The starting design was an antibody Fv modelled against a HEPN domain-containing protein from Cytophagales, lying across a loop of the target and the helices beside it. All structures and binding outcomes described here came from computation, not from measurement.

Target sequence: METLQINTTFDKGEEFLAVAHHALNYADQEDTAYMVCTNAKSALSNYLISFLDHYGERVYSEDPEVLLNQCRELSGNYFDLHIHELKRWQNGEIDASINLGKQVVFMAEFARELMVCELI

Starting design: VH: EVQLVESGGGLVQPGGSLRLSCAASGFDIDYYTMHWVRQAPGKGLEWVASINLEVDSTYYADSVKGRFTISADTSKNTAYLQMNSLRAEDTAVYYCARISLDAGRAFGYWGQGTLVTVSS VL: DIQMTQSPSSLSASVGDRVTITCRASQSVLSFLAWYQQKPGKAPKLLIYSASRLESGVPSRFSGSRSGTDFTLTISSLQPEDFATYYCQQTLLYPFTFGQGTKVEIK

Backbone model:
Amino acid sequence: METLQINTTFDKGEEFLAVAHHALNYADQEDTAYMVCTNAKSALSNYLISFLDHYGERVYSEDPEVLLNQCRELSGNYFDLHIHELKRWQNGEIDASINLGKQVVFMAEFARELMVCELI
Amino acid sequence: EVQLVESGGGLVQPGGSLRLSCAASGFDIDYYTMHWVRQAPGKGLEWVASINLEVDSTYYADSVKGRFTISADTSKNTAYLQMNSLRAEDTAVYYCARISLDAGRAFGYWGQGTLVTVSS
Amino acid sequence: DIQMTQSPSSLSASVGDRVTITCRASQSVLSFLAWYQQKPGKAPKLLIYSASRLESGVPSRFSGSRSGTDFTLTISSLQPEDFATYYCQQTLLYPFTFGQGTKVEIK
């Protein structure tokens, strides 16, 4: 019997996504943009880890790019997502922005919806 | 100011070939999935092909697989649709469209289209 | 492939009427459903994404909703500029299929 209380990666995703959504309500400030991006990225990673754990795949990293590549190996058609701006931010090439935050929130929401609806 | 301009349409005989171009400005084509969508006269929209240069993936409608090839030239910021073995049912206005990263992968940007007529 | 079935194929309505267009997916597309408006001789324009989210610059009289695999576009008070053909599209899985369209004519 599967225990939903013990799936801490999915529950962590829920917590981070809630913070990212809340921060979007204050979208005019640089600190707010950083909070959206940071929490959305953590939500995305946790949902992707939860997806990989569900399918018995070994997780090597919390880096969204590594996680997405693993997910694409399983279900490439679902995970045709774009991480270029996220990678640039992670590498220090660009600053956090609300637009980047919205992109990462979308990716996290997408991964979450796949997990909730068990489509794979 | 995202802009997409299609070109290369015209009259061609059945069995012939034609190459469509989609010149993009205001963004880098490397980082956004590009789509071709066609519309036969008086008919609805039909998705034709997509290219995601970020992960080197291409997708085709069954009706065009093996006959059409989507590609891109990043130095010219231009996507292409090479259409071979053309048939009368390929007669349509061909639109180039770009994905919206934060809008559920919807097509937020469209060109004005280029007409392809396949007729004896 | 996921088939998108729109209804009705056409309708006529008066300015001020509430208009409802439906789209059914042949299998679950989650919330990844877009609505487009196309006027004669023009490219399609995105109205609604993710089933119910309004694209920037689109009037608030447009709304979208989802119940399972059934999706609805509603125009709460039809305006003369809303004469157009409307398309749904699923954006979950390739091929990103469109519905066949609904032509809205103003009386």
């Amino acid at each position: 019997m599967e225990t939903l209380q013990i799936n801490t990666t999915f529950d962590k995703g829920e917590e981070f996504l809630a913070v990212a959504h809340h921060a979007l309500n204050y979208a005019d400030q640089e600190d707010t943009a950083y909070m959206v991006c940071t929490n959305a990225k953590s939500a995305l990673s946790n949902y992707l880890i939860s997806f990989l754990d569900h399918y018995g795949e070994r997780v090597y990293s919390e880096d969204p790019e590594v996680l997405l590549n693993q997910c694409r190996e399983l279900s490439g058609n679902y995970f045709d997502l774009h991480i270029h701006e996220l990678k640039r931010w992670q590498n220090g090439e660009i600053d956090a922005s609300i637009n980047l935050g919205k992109q990462v929130v979308f990716m996290a929401e997408f991964a979450r919806e796949l997990m909730v609806c068990e489509l794979i | 100011e995202v802009q997409l301009v299609e070109s290369g349409g015209g009259l061609v005989q059945p069995g012939g070939s034609l190459r469509l171009s989609c010149a993009a400005s205001g963004f880098d084509i490397d980082y956004y999935t590009m789509h071709w969508v066609r519309q036969a006269p008086g008919k609805g929209l039909e998705w034709v092909a997509s290219i995601n240069l970020e992960v080197d993936s291409t997708y085709y409608a069954d009706s065009v697989k093996g006959r059409f090839t989507i590609s891109a030239d990043t130095s010219k910021n231009t996507a292409y649709l090479q259409m071979n073995s053309l048939r009368a049912e390929d007669t349509a206005v061909y639109y180039c469209a770009r994905i919206s990263l934060d809008a559920g992968r919807a097509f937020g940007y469209w060109g004005q289209g280029t007409l392809v007529t396949v007729s004896s | 492939d996921i088939q998108m079935t729109q209804s009705p194929s056409s309708l006529s309505a008066s300015v001020g009427d509430r208009v409802t267009i439906t789209c059914r997916a042949s299998q679950s597309v989650l919330s990844f459903l877009a609505w487009y408006q196309q006027k004669p001789g023009k490219a399609p324009k995105l109205l609604i994404y993710s089933a119910s989210r309004l694209e920037s610059g689109v009037p608030s009289r447009f709304s979208g909703s989802r119940s399972g695999t059934d999706f609805t576009l509603t125009i709460s008070s039809l305006q003369p500029e809303d004469f157009a053909t409307y398309y749904c599209q699923q954006t979950l899985l390739y091929p990103f299929t469109f519905g066949q369209g609904t032509k809205v004519e103003i009386k």

Binder residues carry the prefix H: (heavy chain) or L: (light chain), and unprefixed residues belong to the target. Numbering is sequential along each chain.

The heavy chain surrounded the target loop, with H:Asn52 hydrogen-bonded to Asp80, H:Thr33 and H:Glu54 bonded to His82, and H:Tyr31 resting on His84. H:Arg105 and L:Phe32 shared a hydrophobic patch formed by Phe106 and Phe110. Beside it, L:Arg53 and L:Arg66 made salt bridges with Glu109 and Glu113, while CDR-L3 lay against Asn77 and Tyr78. This design was the first reference, the best so far, on which mutants were built and against which they were judged.

The first mutant combined H:p.Leu101Thr with L:p.Ser31Leu. H:Leu101, in CDR-H3, had packed against His82 and Gln103, and L:Ser31, in CDR-L1, had hydrogen-bonded to Glu113. Judged against the reference, the predicted hold on the target was far looser. No reliable bound arrangement emerged. Threonine may have been too short to replace leucine, or the new leucine may have suited its acidic neighbour poorly.

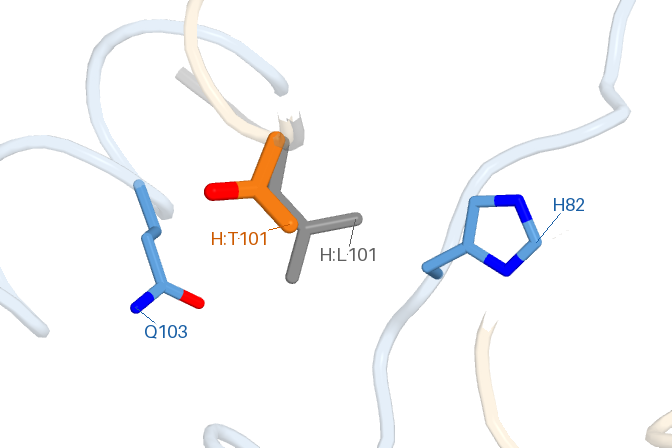
H:p.Leu101Thr beside His82 and Gln103, with the old side chain gray, the new one orange and target residues blue. Dashes in these pictures mark polar contacts in a single prediction; the description keeps to bonds found in a majority of the models.

Next came H:p.Gly104Phe and L:p.Arg53Gln. The CDR-H3 glycine had only grazed Phe106, and the CDR-L2 arginine had paired with Glu109. The mutant's modelled grip was looser than before. The phenylalanine packed on Phe106, but H:Arg105 lost its contact there, and the glutamine found no lasting partner. One contact had apparently displaced another, and losing the salt bridge may have added to the cost.

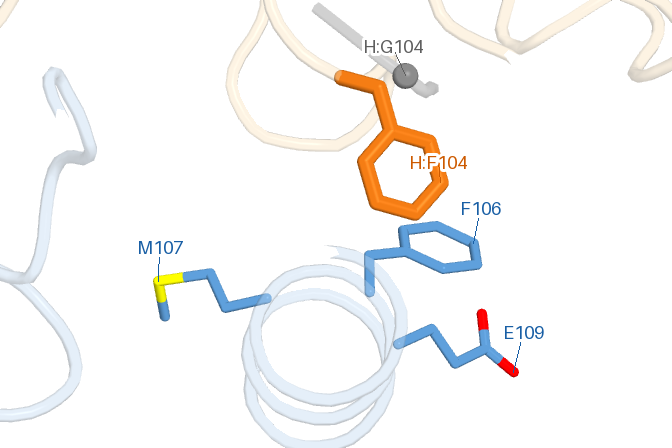
H:p.Gly104Phe with Phe106, Met107 and Glu109.

H:p.Leu101Phe changed the leucine lying on His82 and Gln103, and L:p.Tyr94Leu changed a CDR-L3 residue that brushed Asn77 and Asp80. With these mutations, predicted binding went down sharply. L:Leu94 packed on Asn77 and bonded to it through its backbone, but H:Phe101 kept only Gln103. H:Glu54 also lost its packing on His82 and its bond to the Ile83 backbone, suggesting a disturbed fit around the target loop.

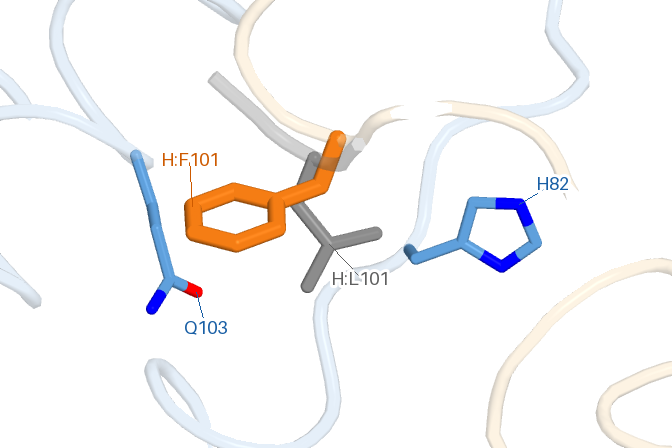
H:p.Leu101Phe with His82 and Gln103.

H:p.Asn52Pro was paired with L:p.Phe32Arg, replacing the CDR-H2 partner of Asp80 and the CDR-L1 ring on Phe106 and Phe110. Relative to the reference, the computed interaction was far weaker, and the complex could not be modelled with confidence. Proline cannot donate a hydrogen bond, and arginine brought charge to a hydrophobic patch, so either could have been responsible.

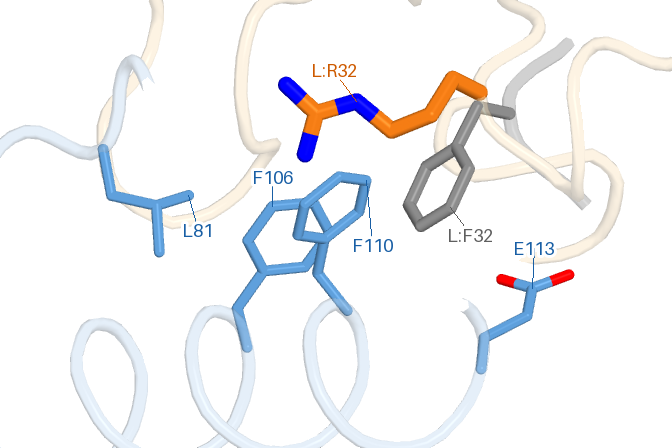
L:p.Phe32Arg with Leu81, Phe106, Phe110 and Glu113.

Another mutant carried H:p.Asp102Glu and L:p.Leu30Ser. The CDR-H3 aspartate had rested on Lys102 and Gln103, and the CDR-L1 leucine on Glu113, Cys117 and Leu119. Its predicted hold was firmer, and it became the reference. The longer glutamate reached Asn99 with a hydrogen bond, and L:Ser30 bonded to Glu113 as L:Ser31 let go of it. L:Leu92 gained contact with Leu119 and H:Val55 with Arg72. A small hydroxyl side chain plausibly suited Glu113, though the credit could not be divided between the mutations.

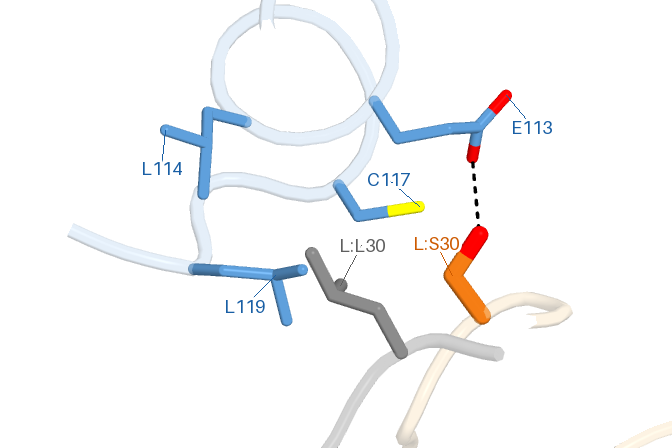
L:p.Leu30Ser with Glu113, Leu114, Cys117 and Leu119.

H:p.Tyr31Ser and H:p.Gly104Ser were then tested together. The CDR-H1 tyrosine had packed on His84 and bonded to His82 through its backbone, while the glycine had hardly met Phe106. The modelled grip was looser than before. H:Ser31 kept the backbone bond but left His84 uncovered, and H:Ser104 packed on Phe106. The missing ring may have mattered, as may the loss of glycine's flexibility in CDR-H3.

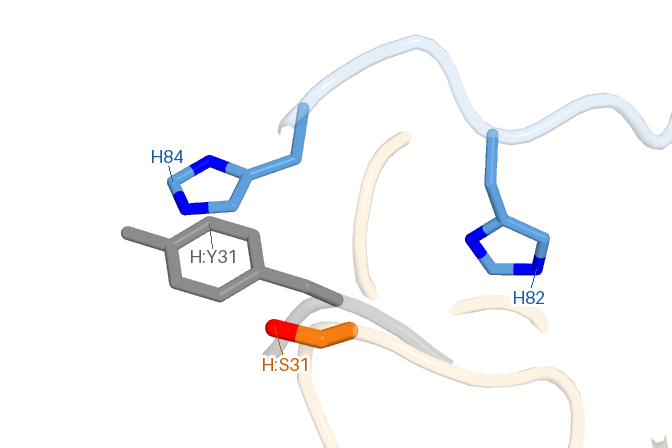
H:p.Tyr31Ser with His82 and His84.

H:p.Glu102Asp restored the original aspartate in place of a glutamate touching Asn99 and Lys102, while L:p.Leu93Ser shortened a CDR-L3 side chain on Tyr78. Predicted binding went up, making this the new reference. The aspartate only skimmed Asn99, and the serine still packed on Tyr78. Elsewhere, H:Thr33 gained a hydrogen bond to Asp80 and H:Glu54 packed on His84, perhaps because the Fv settled better on the loop. The bond to Asn99 had evidently been dispensable: only the two light-chain serines now distinguished the reference from the start.

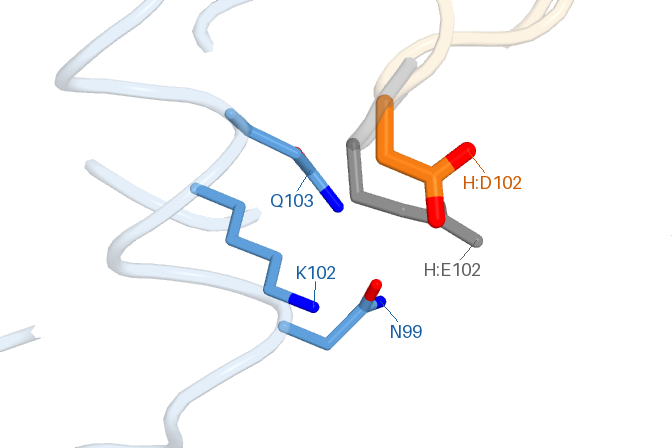
H:p.Glu102Asp with Asn99, Lys102 and Gln103.

The following mutant joined H:p.Tyr32Phe to L:p.Ser30Asn. The CDR-H1 tyrosine had made glancing contact with His82 and Glu85, and the serine had bonded to Glu113. The computed interaction was weaker than that of the reference. H:Phe32 only brushed His82, and H:Tyr31 lost its backbone bond there. The asparagine bonded to the backbone of Glu113 and touched Cys117, so it may have been a poorer match for the carboxylate than serine.

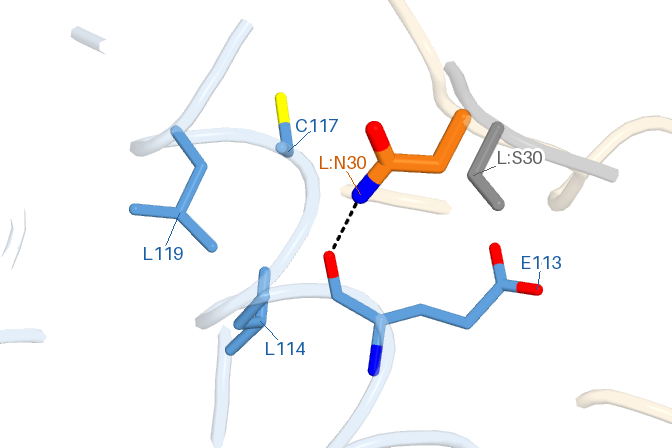
L:p.Ser30Asn with Glu113, Leu114, Cys117 and Leu119.

H:p.Val55Ala trimmed the CDR-H2 residue resting on Arg72, and L:p.Ser30Phe replaced the serine bonded to Glu113. Against the reference, the predicted hold was much looser. Alanine still reached Arg72. Phenylalanine packed on Glu113 and Cys117 without a hydrogen bond, and L:Leu92 came away from Leu119. Together with the leucine and asparagine results, this suggested that a small hydroxyl side chain suited L:30 best.

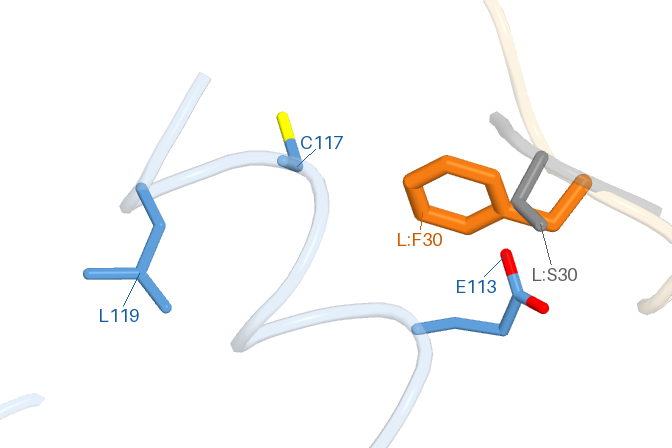
L:p.Ser30Phe with Glu113, Cys117 and Leu119.

H:p.Tyr32Arg and H:p.Asn52Asp introduced charges where a tyrosine had grazed His82 and Glu85 and an asparagine had bonded to Asp80. The modelled grip was far looser than before, with no dependable placement on the target. Aspartate resembles asparagine in shape, but it exchanges a hydrogen-bond donor for a negative charge, which Asp80 would be expected to repel. The arginine's share was unknown.

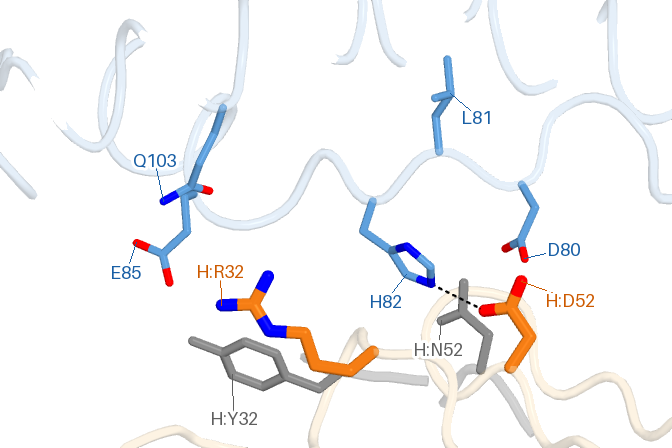
H:p.Asn52Asp and H:p.Tyr32Arg with Asp80, Leu81, His82, Glu85 and Gln103.

H:p.Ile99Asp and L:p.Phe96Trp involved residues with little direct contact: the CDR-H3 isoleucine had just skimmed His82, and the CDR-L3 phenylalanine had no consistent target partner. Predicted binding went up, and both mutations passed into the reference. The aspartate remained marginal to His82 and the tryptophan made no stable contact, so the interface did not explain the gain. An effect on the shape of the binder's own loops was one possibility.

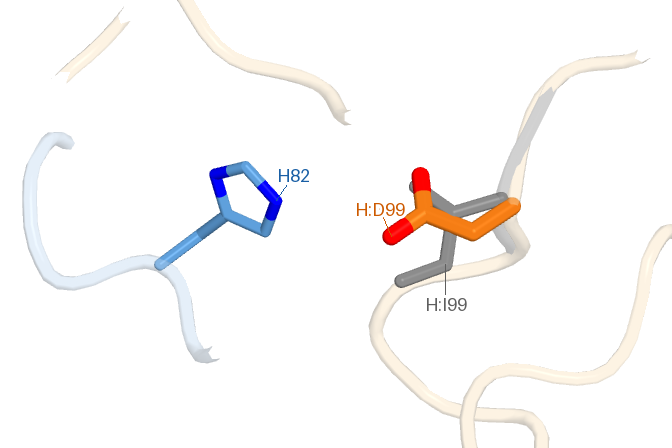
H:p.Ile99Asp with His82.

L:p.Phe32Lys replaced the ring lying on Phe106, Phe110 and Glu113, and L:p.Ser93Ala removed the hydroxyl from the residue on Tyr78. The computed interaction became much weaker. Alanine stayed on Tyr78, while lysine formed a salt bridge with Glu113 but left both target phenylalanines. H:Leu101 also lost its packing on His82 and Gln103. As with arginine at L:32, charge seemed a poor substitute for aromatic packing.

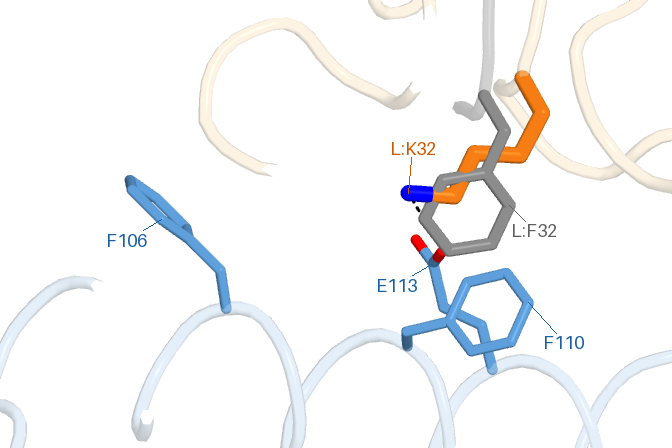
L:p.Phe32Lys with Phe106, Phe110 and Glu113.

H:p.Tyr31Ser returned, this time with H:p.Asn52Lys. The tyrosine had contacted His82 and His84, and the asparagine had bonded to Asp80 and packed on His82. Judged against the reference, the predicted hold was far looser, and no trustworthy complex formed in the model. An earlier mutant with H:Ser31 had stayed docked, which cast suspicion on the lysine. Although opposite in charge to Asp80, it was probably too long for this position.

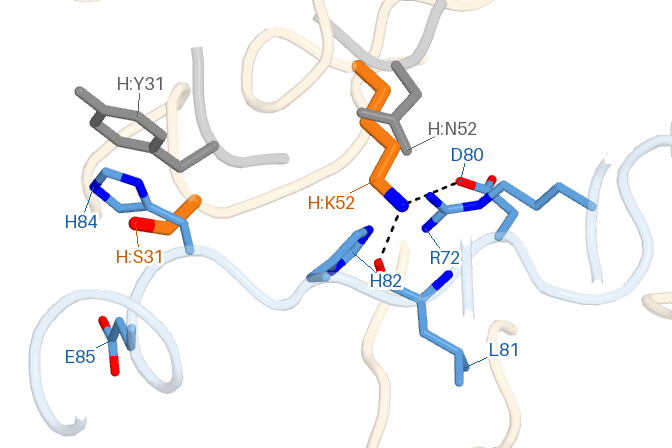
H:p.Asn52Lys and H:p.Tyr31Ser with Arg72, Asp80, His82 and His84.

H:p.Tyr31Ile and H:p.Asn52Asp altered the same pair of residues facing Asp80, His82 and His84. The modelled grip was much looser than before, and the binding position was again unresolved. Every replacement of H:Asn52 had now given this result, each alongside another mutation. The simplest inference was that the site needed a compact, neutral hydrogen-bond donor.

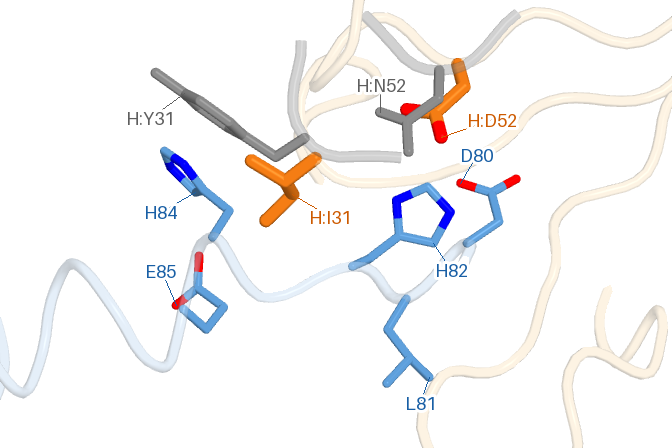
H:p.Asn52Asp and H:p.Tyr31Ile with Asp80, His82 and His84.

H:p.Thr33Asn was combined with L:p.Ser93Leu, which put the original leucine back. The CDR-H1 threonine had bonded to Asp80 and His82 and packed on Asp80, and the serine had rested on Tyr78. Predicted binding went down steeply. Asparagine kept the hydrogen bonds but not the packing. Leucine still touched Tyr78, but neighbouring L:Tyr94 lost its packing and backbone bond with Asn77, hinting that bulk at L:93 shifted CDR-L3.

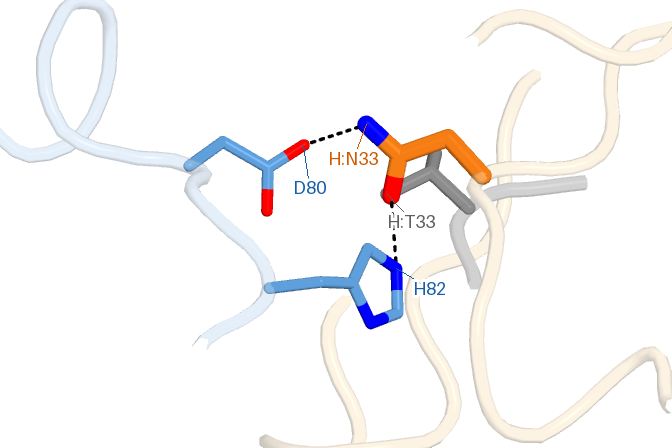
H:p.Thr33Asn with Asp80 and His82.

H:p.Leu101Tyr and H:p.Gly104Leu enlarged the CDR-H3 residues that had packed on His82 and Gln103 and grazed Phe106, respectively. Relative to the reference, the computed interaction was weaker. Tyrosine kept Gln103 but exchanged His82 for Glu85. H:Leu104 packed on Phe106, while both H:Arg105 and L:Phe32 lost contact with it. As with phenylalanine at H:104, the added side chain seemed to crowd out existing partners.

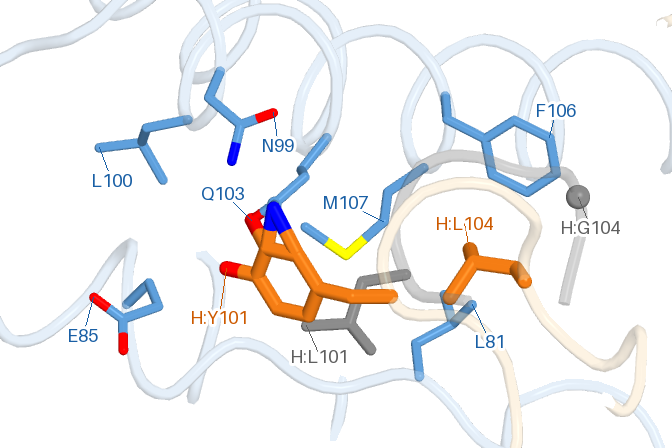
H:p.Leu101Tyr and H:p.Gly104Leu with Glu85, Gln103 and Phe106.

The best design overall carried H:p.Ile99Asp, L:p.Leu30Ser, L:p.Leu93Ser and L:p.Phe96Trp. It was predicted to bind far better than the start, with a confidently modelled interface.

Final design: VH: EVQLVESGGGLVQPGGSLRLSCAASGFDIDYYTMHWVRQAPGKGLEWVASINLEVDSTYYADSVKGRFTISADTSKNTAYLQMNSLRAEDTAVYYCARDSLDAGRAFGYWGQGTLVTVSS VL: DIQMTQSPSSLSASVGDRVTITCRASQSVSSFLAWYQQKPGKAPKLLIYSASRLESGVPSRFSGSRSGTDFTLTISSLQPEDFATYYCQQTLSYPWTFGQGTKVEIK

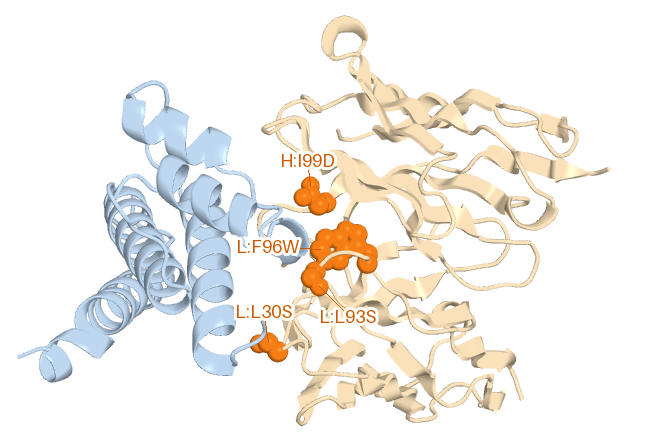
The whole final complex, with the target pale blue, the binder pale orange and side chains that differ from the start as orange spheres.

Because mutations came in pairs, preferences at single positions remained inferences. On the target loop from Asp80 to His84, the predictions favored compact polar partners, H:Asn52 and H:Thr33, with H:Glu54 bonding to His82 and the adjoining backbone. Around them, H:Tyr31 covered His84 and H:Leu101 fitted against His82 and Gln103. On Phe106 and Phe110, they favored the aromatic L:Phe32 and the long side chain of H:Arg105, with glycine at H:104. The acidic edge was best served by L:Arg53 at Glu109 and L:Ser30 at Glu113. Near Asn77 and Tyr78, the small L:Ser93 was preferred between L:Leu92 and L:Tyr94. H:Asp99 and L:Trp96 were favored together, for reasons the contacts did not reveal.

The predictions argued against proline or charge at H:52, positive charge at L:32, bulk at L:30 or L:93, threonine or an aromatic ring at H:101, and side chains at H:104. New contacts tended not to pay when they came at the expense of the fit around His82 or the packing on Phe106.